Interviewer: What is the target, and where does the binder sit on it?

Designer: It is a bacterial protein with a helix-turn-helix domain. The binder, a nanobody, sits against a largely charged helix near the N-terminus, the loop after it, and a helical patch near the C-terminus.

Interviewer: These are the sequences, each numbered sequentially along its chain rather than by an antibody scheme.

Target: MLGEAVRARRLELDVSQEKLAEMVNVHRNYVGKIERGEQNLTIETLVRFAETFKCRPSDLLSEAGL

Starting nanobody: EVQLVESGGGLVRAGGSLRLSCAASLRSPSLSIPLWGWFRQDPGKEREFVAAISGKGSQSSYPDSVKGRFTISKDNARNAVYLQMNNLKPEDTAVYYCAVRLRGSTSPELYSYWGQGTQVTVSS

In silico complex, binder last:
Amino acid sequence: MLGEAVRARRLELDVSQEKLAEMVNVHRNYVGKIERGEQNLTIETLVRFAETFKCRPSDLLSEAGL
Amino acid sequence: EVQLVESGGGLVRAGGSLRLSCAASLRSPSLSIPLWGWFRQDPGKEREFVAAISGKGSQSSYPDSVKGRFTISKDNARNAVYLQMNNLKPEDTAVYYCAVRLRGSTSPELYSYWGQGTQVTVSS
Repeated sequence: MLGEAVRARRLELDVSQEKLAEMVNVHRNYVGKIERGEQNLTIETLVRFAETFKCRPSDLLSEAGL
Repeated sequence: EVQLVESGGGLVRAGGSLRLSCAASLRSPSLSIPLWGWFRQDPGKEREFVAAISGKGSQSSYPDSVKGRFTISKDNARNAVYLQMNNLKPEDTAVYYCAVRLRGSTSPELYSYWGQGTQVTVSS
């Protein structure tokens, strides 16, 4: 669910998974795993994604149905 | 704000191909679509992600179940997207929906506008 929100926001920015990983400062494979639901997000990482997307962490959670 | 019309569904034998189309009509010229998606759903099951493409058309995403067989593309001259489905299998049988996310949407849903769906049936 949260991975779907990350994917949607990334595609909205028109950037690759590798570019998003660079922007968030995580390993390039991490974004792919998150989008597929294969990796849990920490609160710290969620905040970094939200900052990159220029939205609130609560916006990402809401988009994920949480 | 947006009307979406899917077309191109039908009955095809396993191994065959279909091309779905989704055309968008925007109520206002100030509206833009930064994200297009294709989803599918069997009766009684949850909707499944199939493909998505950025509004500029340069980034796309697929789940493993269709990767290499399905291709989403965007027509630069039209406000439309397509789903080319190759090497179809009986498990691809579903109603296929086009969906969009509008820029500046206040909706809690990821995709705020959905088409009515088009049936794809793959026979063995």

What are the comparisons based on?

Designer: All structures and outcomes here are computed, and none comes from a measured affinity. Each trial changes the current lead, the best design so far, and is compared with it.

Interviewer: The first trial is S60I, in the binder's CDR2. Is binding lost?

Designer: No, it is predicted to be preserved. Serine only grazes target L11, and the larger, hydrophobic isoleucine does no more. The starting design remains the current lead.

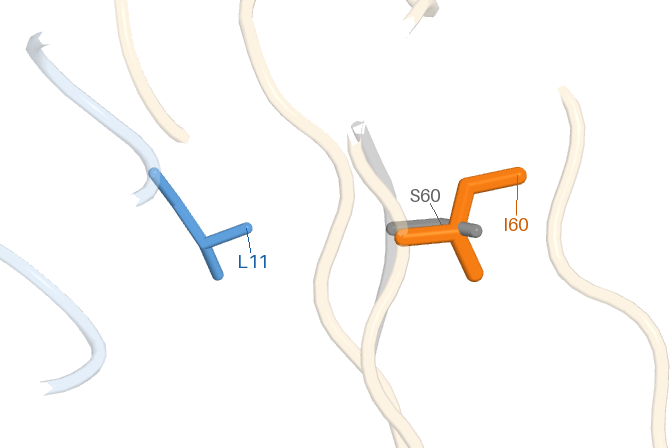
S60I beside target L11, with the old side chain in gray, the new one in orange and target residues in blue. Throughout, dashed lines are the polar contacts of just the one model drawn; the text counts only contacts that most of the models share.

Interviewer: With Q59E next door, would you call the result a stronger or weaker binder?

Designer: Neither; the prediction is comparable. Glutamine lies along target D14, V15 and S16 and hydrogen-bonds to the S16 backbone. Glutamate covers the same loop but trades that bond for a backbone hydrogen bond with D14. We keep glutamine.

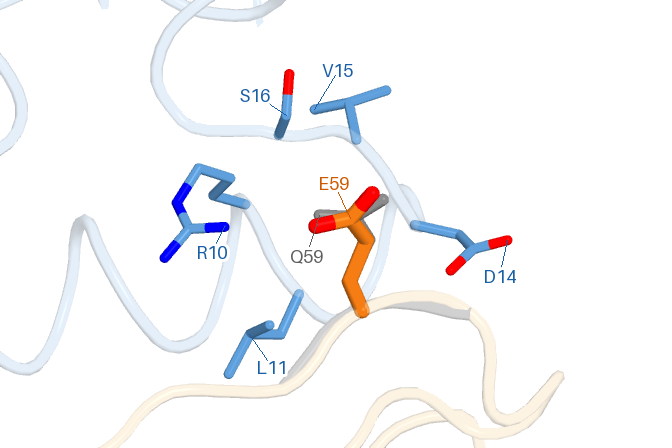
Q59E with target D14, V15 and S16.

Interviewer: Gain, loss or no change from Q59Y?

Designer: No change is predicted, so it isn't adopted. Tyrosine rests against the same target loop without the hydrogen bond to S16, which suggests that bond is dispensable in this design.

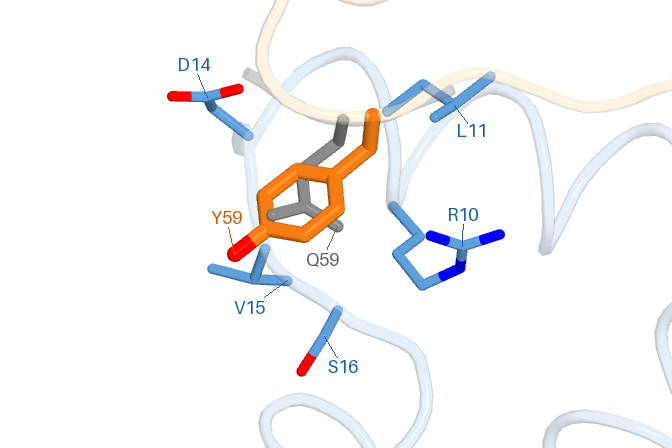
Q59Y with target D14, V15 and S16.

Interviewer: Would S60Q be preferred over the current lead for engaging the target?

Designer: No; neither is expected to bind better, and serine stays. Glutamine offers a longer polar side chain, yet it too only brushes target L11. Position 60 seems peripheral.

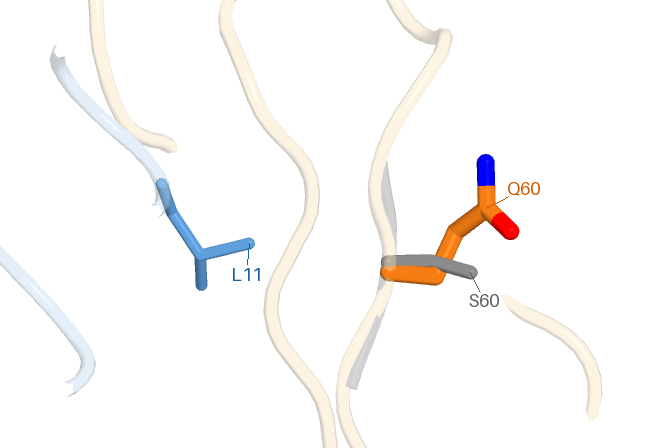
S60Q near target L11.

Interviewer: Does L110V, in CDR3, bind more tightly than the current lead?

Designer: Yes, it is predicted to, and it becomes the current lead. Leucine touches target E4, A5 and E63, while valine retains only E63. Less contact doesn't explain a gain, though the shorter side chain may be easier to accommodate.

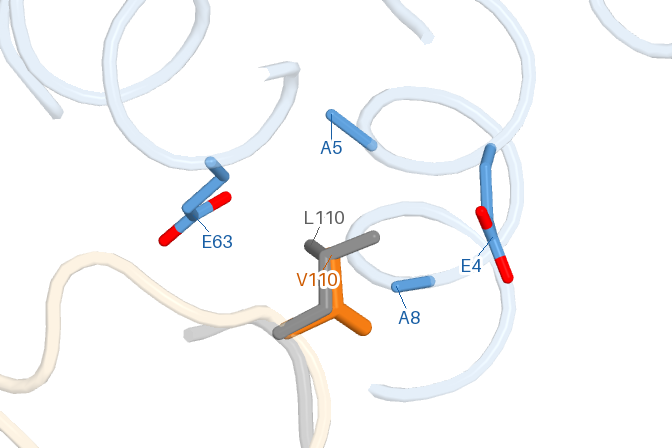
L110V among target E4, A5, A8 and E63.

Interviewer: Is binding lost with P34V, in CDR1?

Designer: No, it holds steady in the model. Proline and valine both lean against target E12. Binder S54 picks up contact with target L11, to no evident benefit, and the swap is set aside.

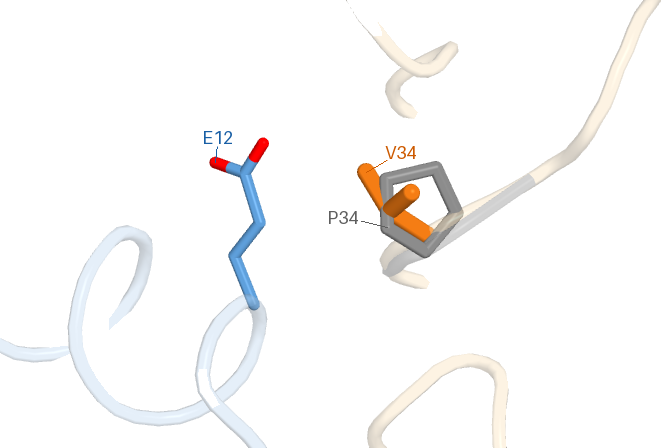
P34V beside target E12.

Interviewer: Would P108H+V110F, both in CDR3, make a stronger or weaker binder?

Designer: Weaker, by prediction, so both are dropped. In the current lead, P108 skims target S62 and E63, and V110 sits against E63. The variant can't be placed reliably, so its contacts are unknown. The rings may crowd this patch, but this trial can't separate their effects.

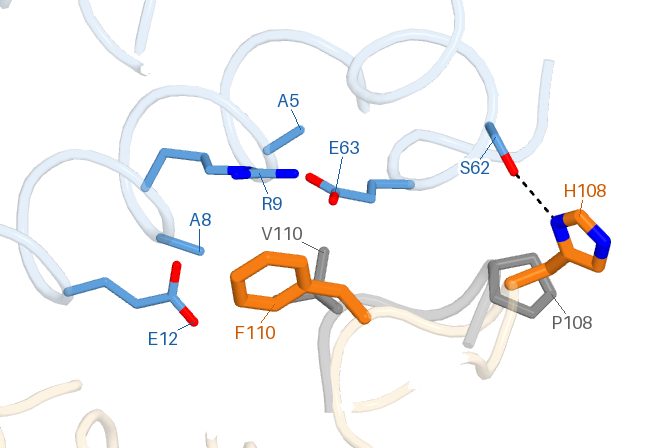
P108H+V110F with target A5, A8, S62 and E63 among the residues drawn.

Interviewer: Gain, loss or no change from P108A?

Designer: No computed change, and proline stays. Alanine removes the ring's constraint on the backbone but makes the same glancing contact with target S62 and E63.

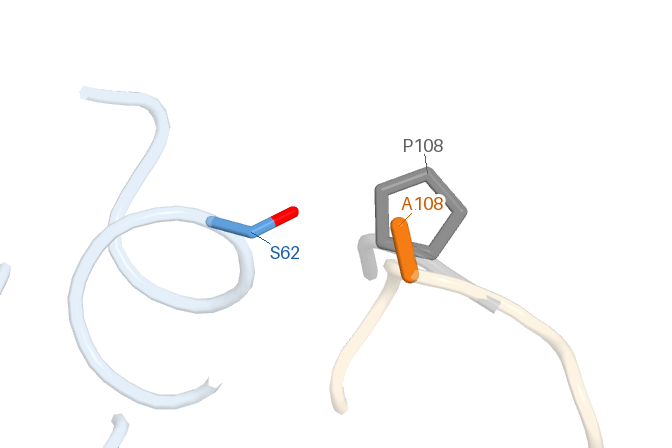
P108A near target S62.

Interviewer: Would S54G, in CDR2, be preferred over the current lead?

Designer: Yes, it is expected to bind better and is carried forward. Serine touches and hydrogen-bonds to target D14. Glycine gives that up and only skims target L11, but binder Q59 gains a backbone hydrogen bond with D14. Perhaps glycine's small size and flexibility let CDR2 settle more comfortably.

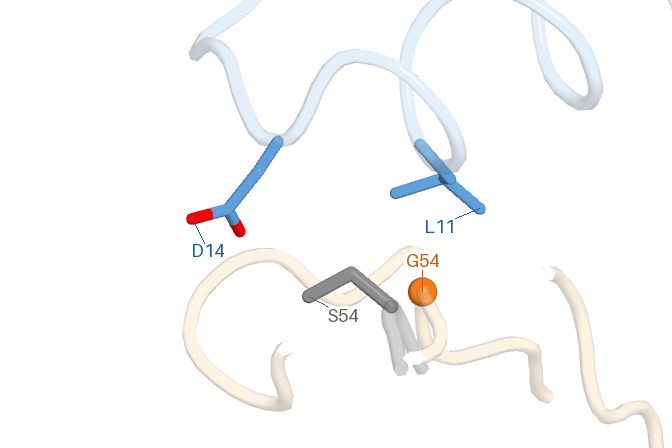
S54G with target L11 and D14.

Interviewer: Does Q59W bind more tightly than the current lead?

Designer: No; predicted binding is far weaker, and we keep glutamine. It lies along target D14 to S16, hydrogen-bonded at both ends, whereas the tryptophan variant yields no trustworthy complex. Tyrosine was tolerated on the starting design, so the trouble may be tryptophan's greater bulk, or a different fit after the intervening swaps.

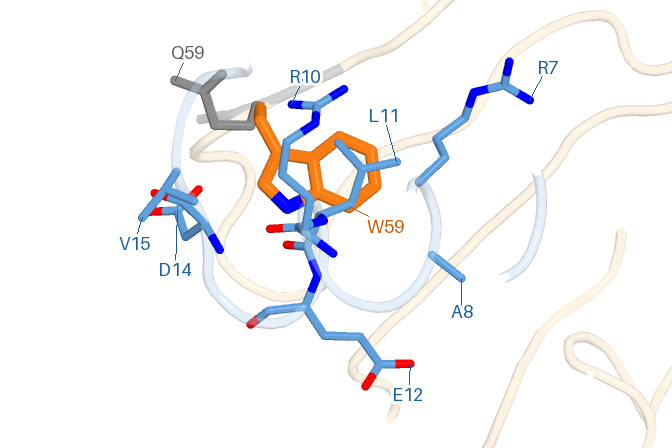
Q59W laid onto the earlier design's pose, with target R10, L11, D14 and V15 among the residues drawn.

Interviewer: Now that the current lead carries G54, is binding lost with P108A?

Designer: No, it is again modelled as preserved. Where proline grazes target S62 and E63, alanine now forms a backbone-to-backbone hydrogen bond with E63. That brings no clear advantage, and the current lead stands.

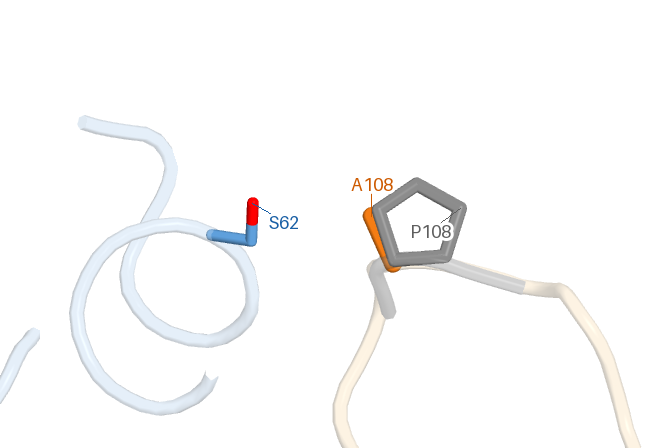
P108A beside target S62.

Interviewer: Would you call P108Q stronger or weaker?

Designer: Neither; the prediction is much as before. Glutamine makes that same backbone bond with target E63 and adds a hydrogen bond to target S62. Such bonds may merely replace ones to water, and the swap isn't kept.

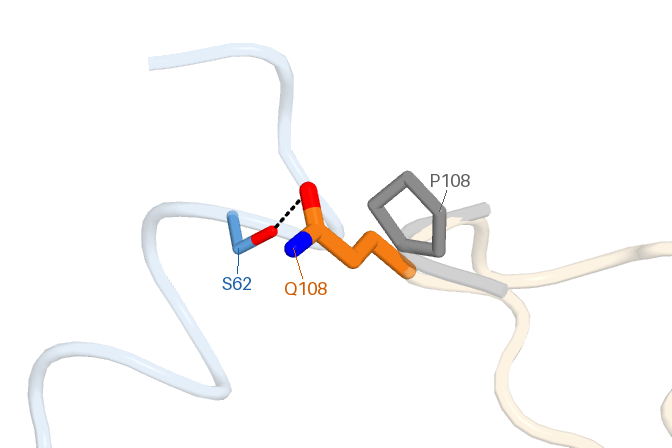
P108Q with target S62.

Interviewer: Gain, loss or no change from P108H by itself?

Designer: No change is predicted, so proline remains. Histidine hydrogen-bonds to target S62, and binder F39 and V110 gain contact with target E4. Its tolerance here points to V110F as the likelier problem in the earlier pair, although that lead lacked G54.

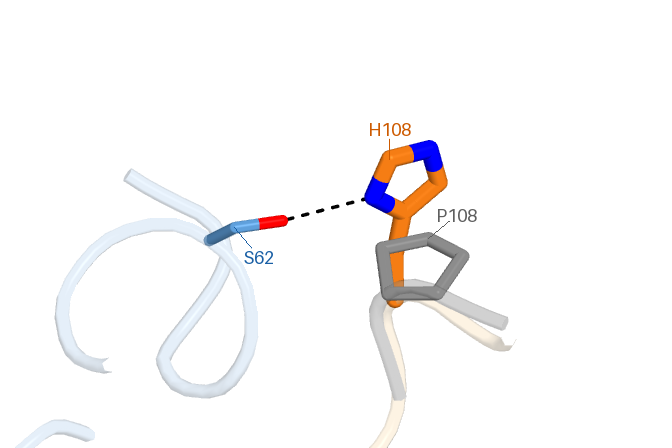
P108H with target S62.

Interviewer: Would L35T, in CDR1, be preferred over the current lead?

Designer: Yes, its predicted binding is better, making it the current lead. Threonine keeps leucine's contact with target A8 and L11 and adds a hydrogen bond to the A8 backbone. Binder S61 moves its hydrogen bond from target R7 to R10, binder R101 meets target R9, and binder R103 forms a salt bridge with target E12. A compact side chain with a hydroxyl plausibly seats the binder better on this helix.

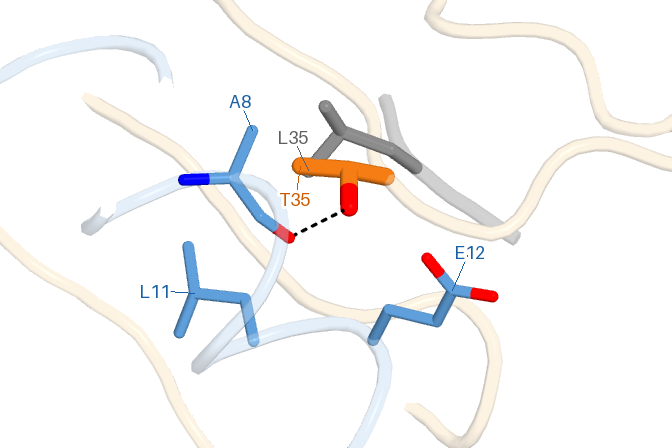
L35T against target A8, L11 and E12.

Interviewer: Does T35I+Y111L, spanning CDR1 and CDR3, bind more tightly?

Designer: No; binding is expected to be much weaker, and neither swap survives. Isoleucine lacks the hydroxyl T35 offers to the backbone of target A8, and leucine replaces a tyrosine that lightly touches A8. No dependable binding arrangement emerges, and either swap or both could be responsible.

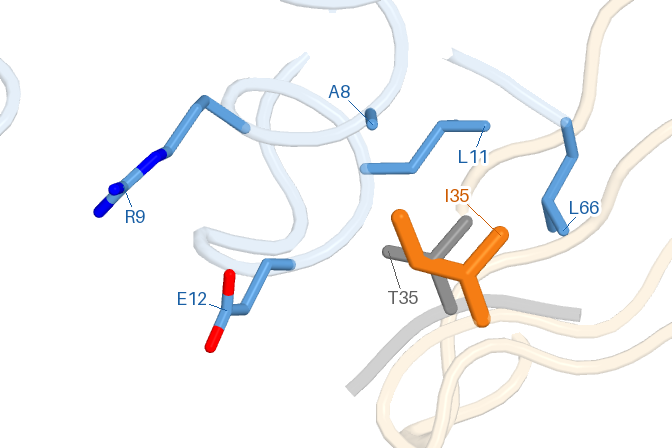
T35I, from the T35I+Y111L variant, with target A8, R9, L11 and E12.

Interviewer: Is binding lost with P34V+P108A?

Designer: No, the prediction is a gain, and both join the current lead. V34 touches target E12 as proline did, and A108 still just skims target S62 and E63. Binder F39 gains contact with target E4, while binder R103 loses its salt bridge to E12. Each swap was neutral alone on earlier leads, so the gain may depend on the pairing or on T35. The contacts don't settle it.

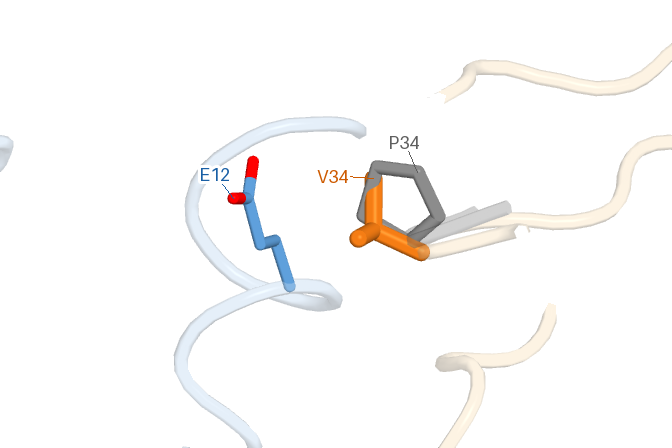
P34V, from the P34V+P108A variant, beside target E12.

Interviewer: With Q59L, is the binder stronger or weaker?

Designer: Neither; it is computed to be comparable, and glutamine stays. Leucine keeps contact with target D14 and V15 but loses S16 and glutamine's hydrogen bonds. Binder S58 and S61 also lose their bonds to target D14 and R10. Apparently this polar network isn't essential, or leucine's nonpolar contact compensates.

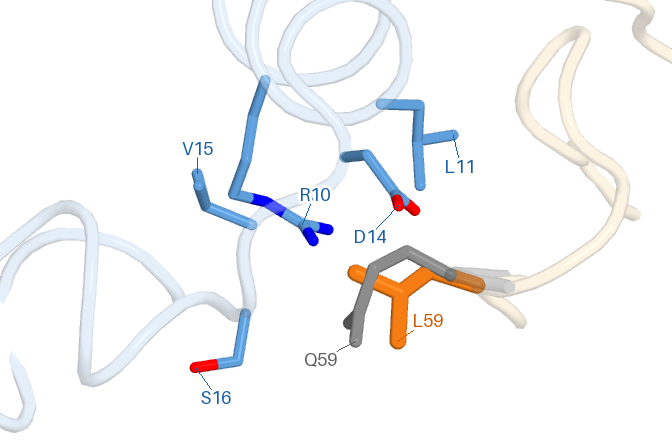
Q59L with target D14, V15 and S16.

Interviewer: Gain, loss or no change from T35L+Q59Y?

Designer: A large predicted loss, so both are rejected. Leucine still touches target A8 and L11, and tyrosine still covers target D14 to S16, but the hydrogen bonds at both positions vanish. Binder S61 returns from target R10 to R7, R101 loses contact with target R9, and V110 with target E4. New backbone bonds from binder S58 and A108 don't compensate. Undoing the helpful L35T probably contributes, but tyrosine's share isn't isolated on this lead.

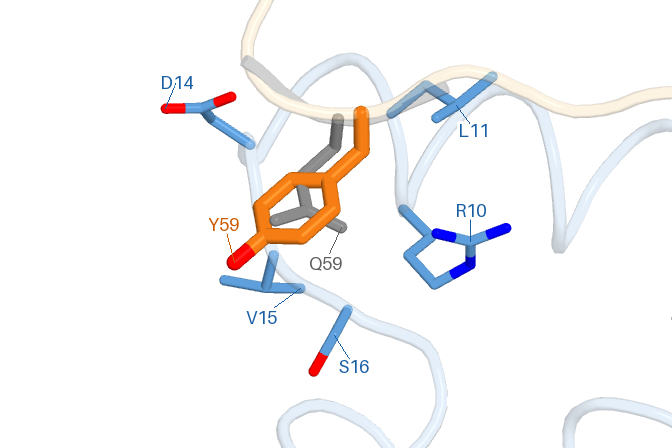
Q59Y, from the T35L+Q59Y variant, with target D14, V15 and S16.

Interviewer: Would S107T, in CDR3, be preferred over the current lead?

Designer: No; neither is predicted to bind better, so serine stays. Both residues only graze target E63, and the extra methyl group finds no new partner.

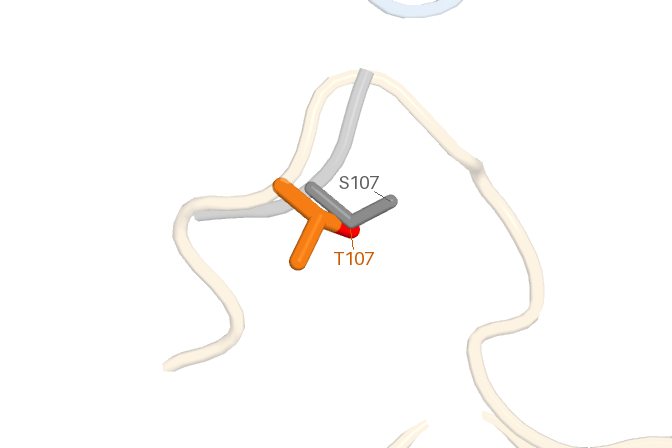
S107T, with no target residue close enough to be drawn.

Interviewer: Which design comes out best overall?

Designer: The one carrying P34V+L35T+S54G+P108A+L110V. Its interface is modelled with confidence, and its predicted binding is far better than the start's.

Final nanobody: EVQLVESGGGLVRAGGSLRLSCAASLRSPSLSIVTWGWFRQDPGKEREFVAAIGGKGSQSSYPDSVKGRFTISKDNARNAVYLQMNNLKPEDTAVYYCAVRLRGSTSAEVYSYWGQGTQVTVSS

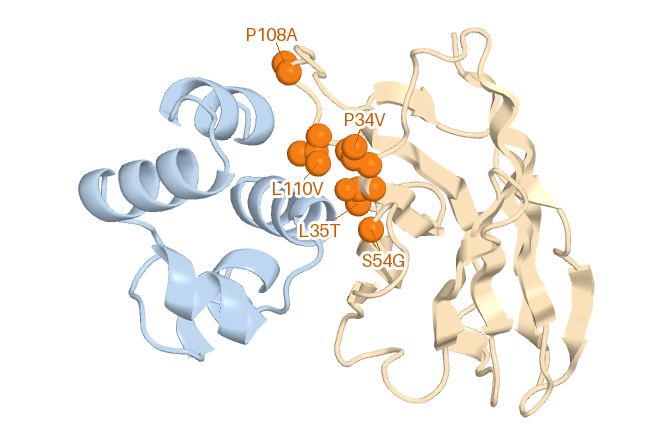
The whole final complex, with the target in pale blue, the binder in pale orange and side chains that differ from the start as orange spheres.

Interviewer: So what does this target want from a binder?

Designer: The predictions favor compact side chains at close quarters: threonine at binder position 35, bonded to target A8 and touching L11; glycine at 54, near L11; and valine at 110, against target E4, A5 and E63. Valine at 34 and alanine at 108 are favored together.

Around them, binder K56, S58 and Q59 meet the target loop from D14 to S16. Binder F39 and F49 rest against target E4 and R7, S61 bonds to target R10, and R101 bridges to target E12 and E63 despite the like charge of nearby R9. Of these, only 59 was varied, and it accepts several chemistries without improving. Positions 60 and 107 seem to matter little, and extra hydrogen bonds at 108 bring no predicted gain.

The predictions argue against tryptophan at 59 and, less certainly because they come with other swaps, against phenylalanine at 110 and isoleucine at 35. Leucine at 35 also fares worse than threonine. Overall, they favor a snug fit over added bulk.